The target is an endonuclease VII domain-containing protein from Micrococcaceae.

Target sequence, possibly a single domain of the protein: MDPLLAVRIRQRYGITAVEYAAMLLDQHNLCAVCEKLRPLHVDHCHITGKVRGLVCRPCNTGMGMFNDDADRLLAAAEYITYHKDMMD

Starting minibinder sequence: SELAEAIKAFIARELRKEGFDVTVTVTVDGNTSTFTIDIKDPNQMAALEDAVAELTQEIVRELKKNGITVTPAIIAEPDYILIHLIITN

All structures and binding effects described here are computed predictions, and none has been measured.

## Design 1: along the third strand

What happens when the binder's third strand takes I to Q at position 74, I to L at position 75 and A to G at position 76?

The result is a poorer predicted binder than the starting design, which remains the running best. Both backbone hydrogen bonds to target L40 survive, but the packing around them thins. Q74 trades packing against target L37 for a hydrogen bond to its backbone, and L75 loses target L5. G76 gains a backbone hydrogen bond to target H41 but has no side chain to rest against it or P39. Strand pairing alone seems insufficient, though the three effects cannot be separated.

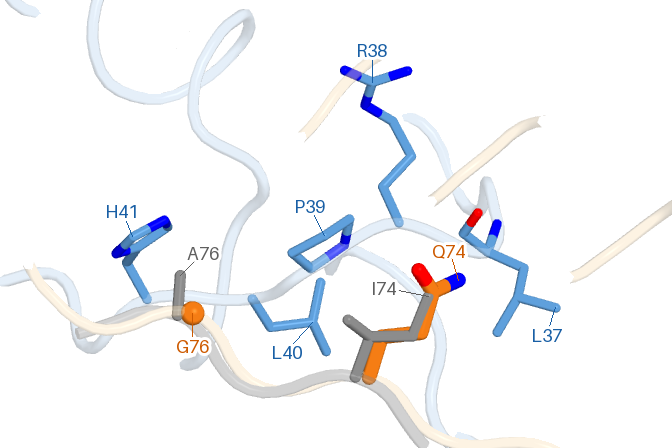
I to Q at position 74 and A to G at position 76, with old side chains in gray, new in orange and target L37 through H41 in blue. The close-ups each come from a single predicted structure, whose polar contacts are dashed; some don't hold up in repeat predictions, and the text doesn't count them.

## Design 2: lysine in a loop

Does T to K at position 69, in a binder loop, make a difference?

The substitution is predicted to be tolerated, scoring about level with the running best, and is not kept. Neither residue makes lasting contact with the target, so the new charge probably has no partner. Elsewhere, binder Y80 stops packing against target R8, at no evident cost.

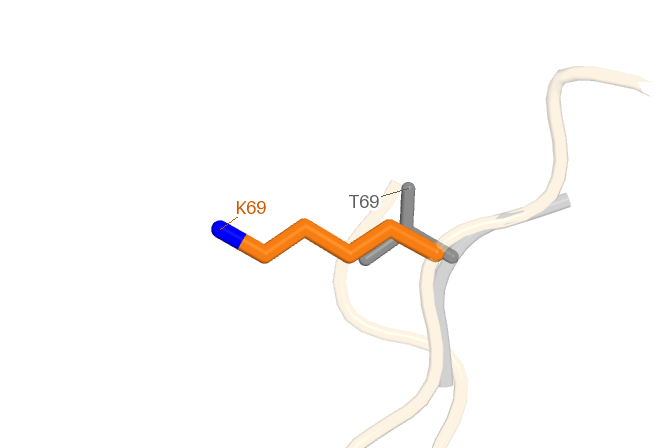
T to K at position 69, with no target residue near enough to draw.

## Design 3: the second helix

How does the binder's second helix respond to M to F at position 45, E to Y at position 49 and V to K at position 52?

This design scores far below the running best. Originally, binder E49 lies against target P39, hydrogen-bonds to H41 and forms a salt bridge with R57, while binder M45 and V52 only graze the target. Removing that carboxylate is a plausible cause, but the variant cannot be placed reliably, so its contacts are unknown.

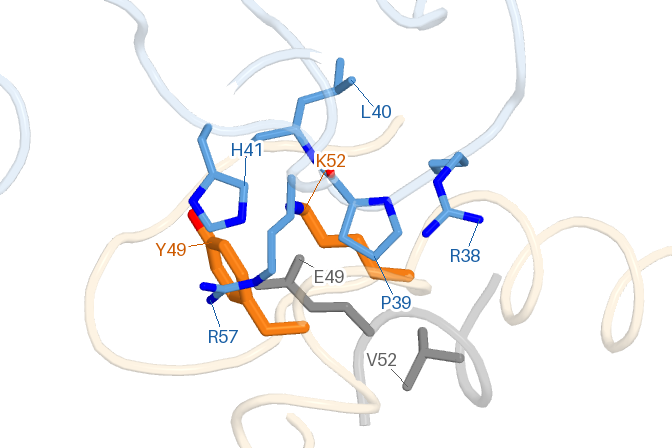
E to Y at position 49 and V to K at position 52, laid onto the earlier pose near target P39, H41 and R57.

## Design 4: the last two strands

What follows from A to G at position 73, E to Y at position 77 and L to I at position 82, in the binder's third and fourth strands?

Together they are predicted to be damaging. G73 only brushes target N29, where alanine rests against it. Y77 still touches target L5 but, being uncharged, cannot keep the salt bridge to R12, and I82 loses steady contact with L5. Any of these losses could contribute.

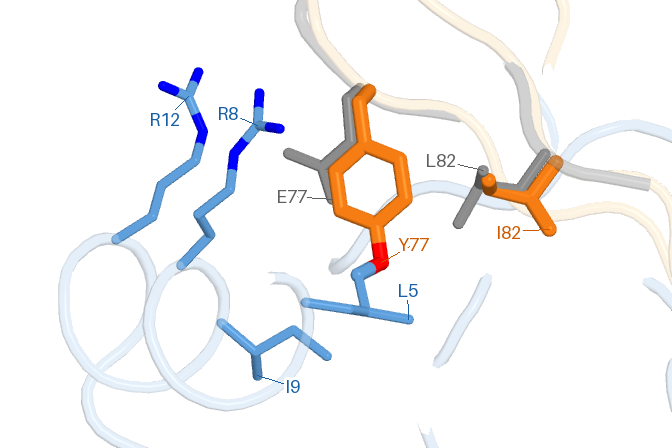
E to Y at position 77 and L to I at position 82, beside target L5, R8, I9 and R12.

## Design 5: strand and turn

How do I to R at position 75, A to S at position 76 and D to T at position 79 suit the binder's third strand and following loop?

The design is inferior to the running best by the score. R75 keeps isoleucine's contacts with target L5 and Y20, and S76 adds a hydrogen bond to target H41. T79 gives up only a faint contact with target R8, against which binder Y80 also stops packing. These contacts do not clearly explain the result, though a charge at position 75 may be costly among hydrophobic neighbors.

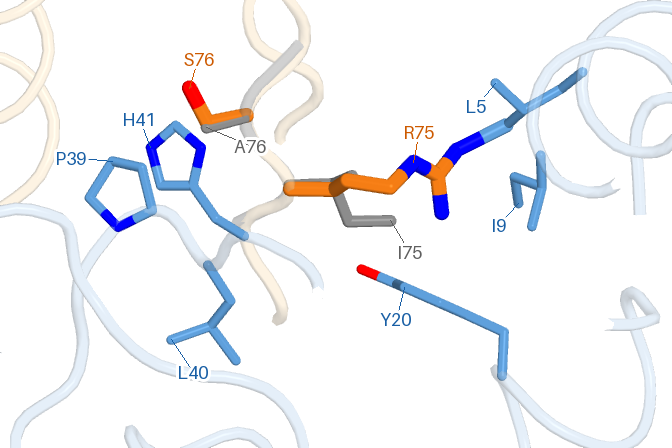
A to S at position 76 and I to R at position 75, near target L5, Y20, L40 and H41.

## Design 6: a smaller side chain at 80

What does Y to V at position 80 do in the binder's fourth strand?

By the model, this design is about as likely to bind as the running best, which stays unchanged. Tyrosine packs against target R8 and hydrogen-bonds to it, whereas the shorter valine hardly reaches it. A new contact between binder I81 and target P39 may compensate.

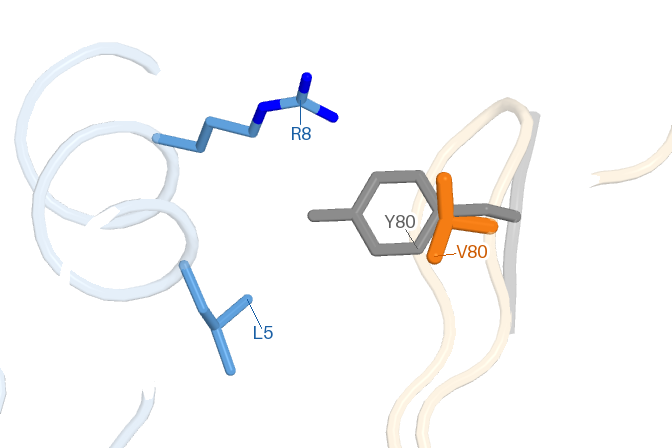
Y to V at position 80, beside target L5 and R8.

## Design 7: two aspartates and an alanine

How does the binder fare with A to D at position 46 in its second helix, plus E to D at position 77 and L to A at position 82 in its last two strands?

It is a better predicted binder and becomes the running best, carrying all three substitutions forward. D46 adds a salt bridge to the existing packing against target R57. D77 leaves target L5 but keeps the salt bridge with R12, packs against it and hydrogen-bonds to Y13. The smaller A82 still touches target L5.

The binder also shifts. Its first strand now hydrogen-bonds through T27 to target D2 and through D29 to the backbone of target M1, while some packing against target L37 and R38 disappears. Better pairing of acids with arginines may help, as may the new pose, but no single substitution can take the credit.

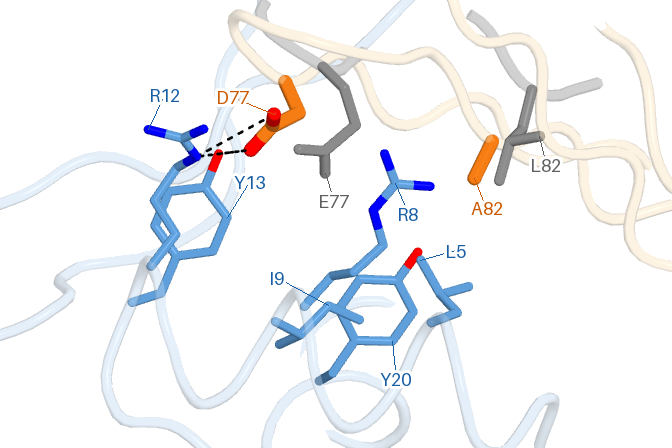
E to D at position 77 and L to A at position 82, near target L5, R12 and Y13.

## Design 8: an isomer at 74

Does moving a side-chain branch matter, as with I to L at position 74 in the binder's third strand?

It does, and the design scores below the running best. Leucine keeps the contact with target P39 and the backbone pairing with L40, and adds packing against L37 and R38. However, the hydrogen bonds to target M1 and D2 vanish, along with a salt bridge from binder D38 to target R8. The added packing apparently does not repay those losses.

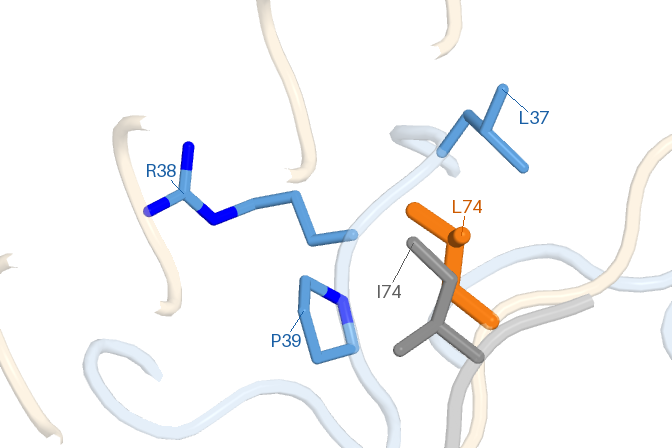
I to L at position 74, beside target L37, R38 and P39.

## Design 9: an acid in the turn

What comes of P to D at position 78, in the binder loop facing target R12?

The substitution is predicted to be severely damaging. Proline packs against target R12, and aspartate forms a salt bridge with it instead. Meanwhile, binder D77 loses its packing against that arginine and binder D79 loses its salt bridge to it. Three consecutive aspartates may compete for one partner, and the loop may need proline's rigidity.

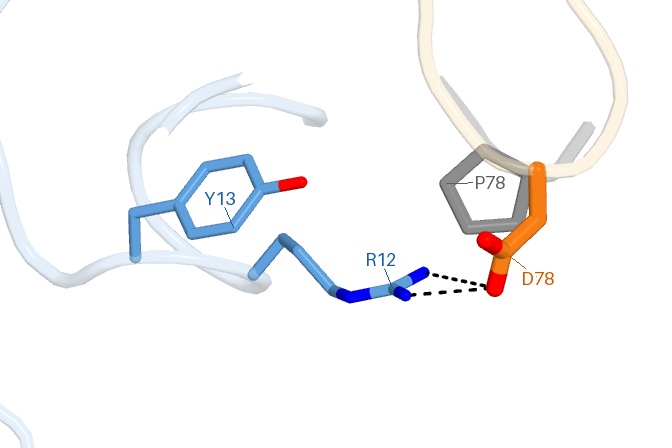
P to D at position 78, beside target R12 and Y13.

## Design 10: valine at 80 again

How does Y to V at position 80 behave in the current running best?

This time it yields a poorer predicted binder. Tyrosine now lies against both target L5 and R8, while valine only skims R8. The binder shifts, regaining contacts with target L37 and R38 and releasing M1 and D2. The ring seems to matter more in this pose, so a substitution tolerated in one background need not be tolerated in another.

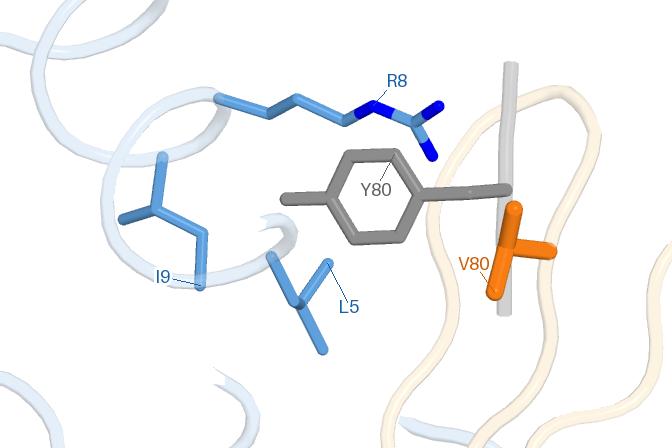
Y to V at position 80, with target L5, R8 and I9.

## Design 11: a negative charge at 80

What about Y to D at position 80, placing an acid near target R8?

By the model, the design is less likely to bind than the running best. Aspartate scarcely reaches target R8, forms no salt bridge and gives up the ring's packing against L5. The hydrogen bonds to target M1 and D2 go too. An opposite charge probably offers little without the reach to use it.

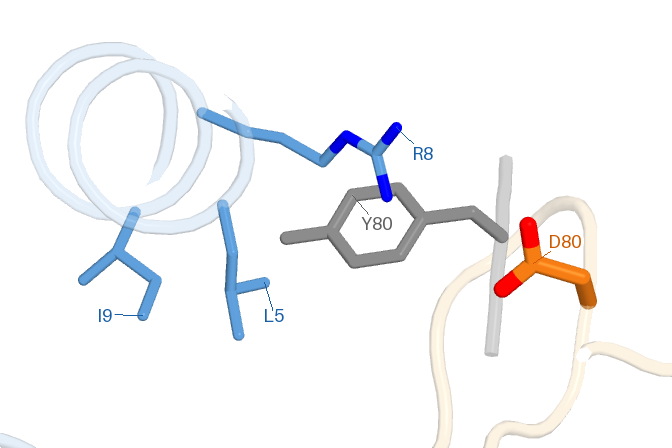
Y to D at position 80, near target L5, R8 and I9.

## Design 12: a positive charge at 80

And how does Y to K at position 80 compare?

Lysine also scores below the running best. It replaces tyrosine's packing with a positive charge close to target R8, and the contacts with target M1 and D2 again disappear. Repulsion may contribute, but the missing ring is the simpler explanation, since neutral, acidic and basic replacements all fall short in this background.

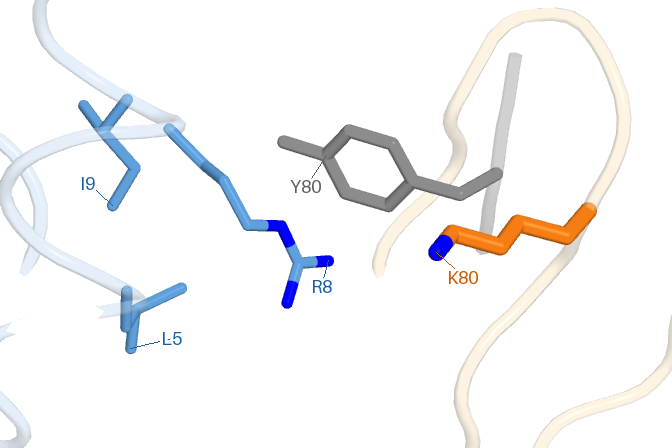
Y to K at position 80, beside target L5, R8 and I9.

## Design 13: tryptophan in the helix

What is the effect of E to W at position 49, in the binder's second helix?

The design is far inferior to the running best by the score. Tryptophan spreads over target P39, L40, H41 and R57, but loses glutamate's hydrogen bond to H41 and salt bridge to R57. Binder D46 also stops packing against that arginine. This lone substitution suggests that the site favors a carboxylate over aromatic bulk, consistent with the tyrosine in design 3.

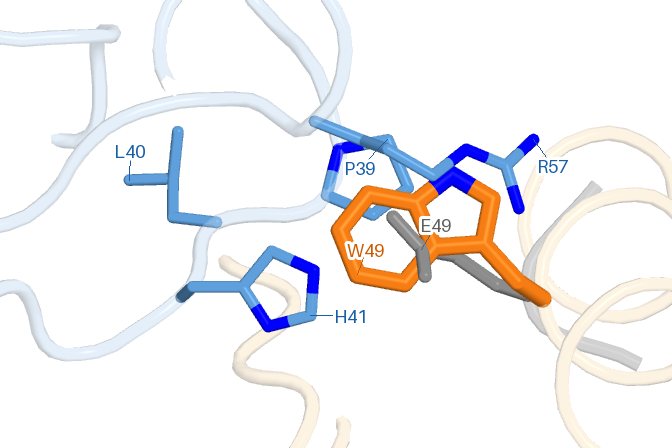
E to W at position 49, among target P39, L40, H41 and R57.

## Design 14: across helix and sheet

What results from combining D to Y at position 46, A to Q at position 76 and Y to I at position 80 in the binder?

The combination is predicted to be damaging. Y46 touches target R57 without the salt bridge, and I80 keeps only a trace of tyrosine's contact with target R8. Q76 gains packing against target P39 and a hydrogen bond to H41, yet the binder shifts away from target M1 and D2. This resembles the previous three replacements of binder Y80, although the lost charge could also matter.

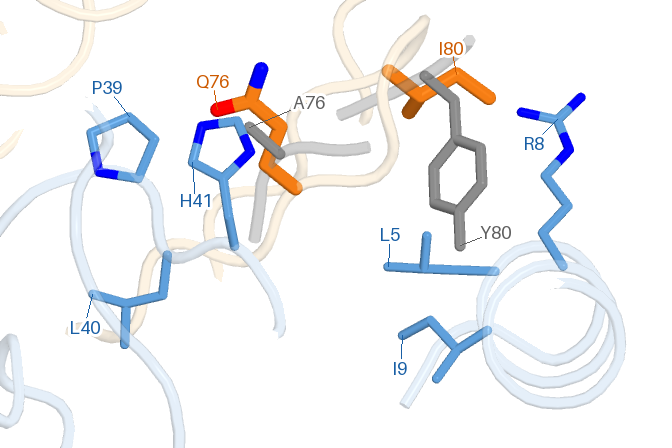
A to Q at position 76 and Y to I at position 80, near target L5, R8, P39 and H41.

## Design 15: threonine at 72

How does P to T at position 72 affect the binder's third strand?

The substitution is predicted to be advantageous, and this design becomes the running best. Both residues make a backbone hydrogen bond to target N29, and the only contact change is that binder I75 leaves target L54. The contacts therefore do not explain the gain. Threonine generally suits strands better than proline, and its hydroxyl may favor this particular setting.

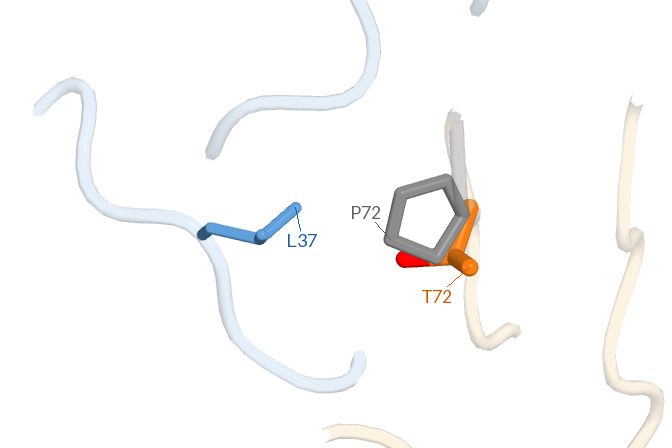
P to T at position 72, beside target L37.

## Design 16: branched side chains

What happens with T to V at position 34 in the binder's second strand, plus A to T at position 73 and A to V at position 76 in its third?

This is a much poorer predicted binder than the running best. V34, like threonine, only grazes target L5, and V76 keeps alanine's contacts with target L40 and H41. T73 loosens against target L24 and N29, while binder H84 loses target Y20 and binder D29 loses target M1. Branched residues may seat the strand less well than alanines, but no substitution is isolated here.

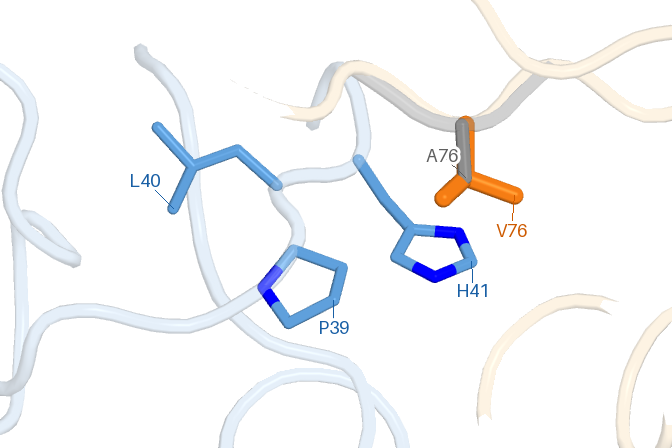
A to V at position 76, with target P39, L40 and H41.

## Design 17: valine at 72

Does exchanging a hydroxyl for a methyl matter, as in T to V at position 72 of the binder?

Yes, the design scores far below the running best. Valine keeps the backbone hydrogen bond to target N29 and adds packing against L37. Binder I74 also settles against target L37 and R38, while the contacts with target M1 and D2 are lost. Valine suits strands too, so strand preference alone cannot explain threonine's advantage. A more hydrophobic side chain may draw the binder toward the target's L37 loop at the expense of other contacts.

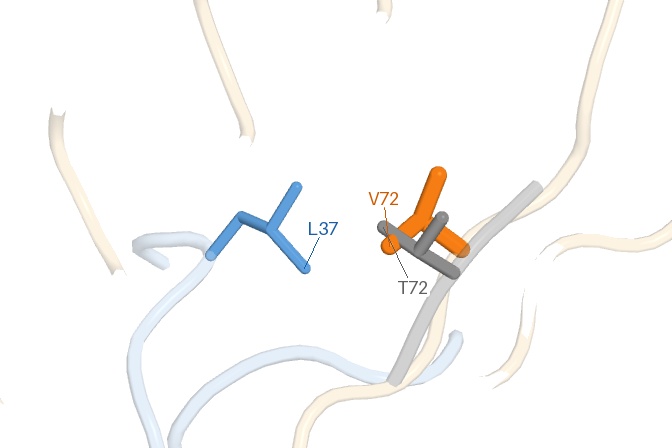
T to V at position 72, near target L37.

## What the predictions favor

Design 15 is the best overall. It carries A to D at position 46, P to T at position 72, E to D at position 77 and L to A at position 82.

Final sequence: SELAEAIKAFIARELRKEGFDVTVTVTVDGNTSTFTIDIKDPNQMDALEDAVAELTQEIVRELKKNGITVTTAIIADPDYIAIHLIITN

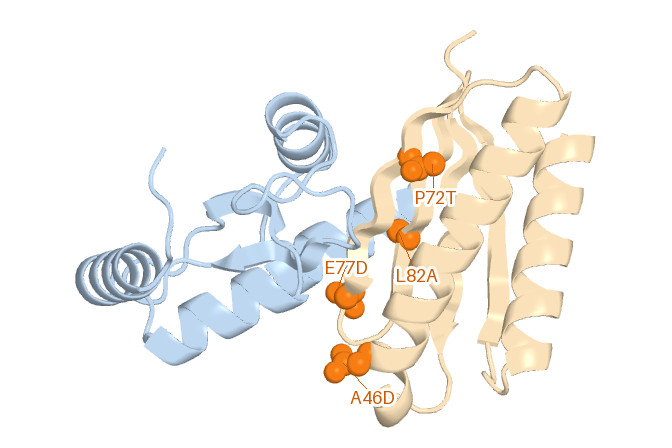
The final complex, with the target in pale blue, the binder in pale orange and side chains that differ from the start as orange spheres.

The predictions favor a binder strand that pairs with the backbone of target L40 through positions 74 and 76. Along it they prefer threonine at 72, isoleucines at 74 and 75, and alanines at 73 and 76, although the evidence for 73, 75 and 76 comes only from combined substitutions.

Around that strand, they favor acids that can reach the target's arginines. Binder D46, E49 and D50 meet target R57, with E49 also bonding to target H41. Binder D77 and D79 meet target R12 with a proline between them, and binder D38 meets target R8. In the final pose, the ring of binder Y80 covers target L5 and R8, binder A82 and H84 rest against target L5 and Y20 respectively, and binder T27 and D29 hold the target's first two residues.

The predictions argue against an aromatic residue at binder position 49, aspartate at 78, valine at 72 and, in this pose, removing the ring at 80. Extra packing against target L37 and R38 also appears to be a poor trade when it costs the hydrogen bonds to target M1 and D2.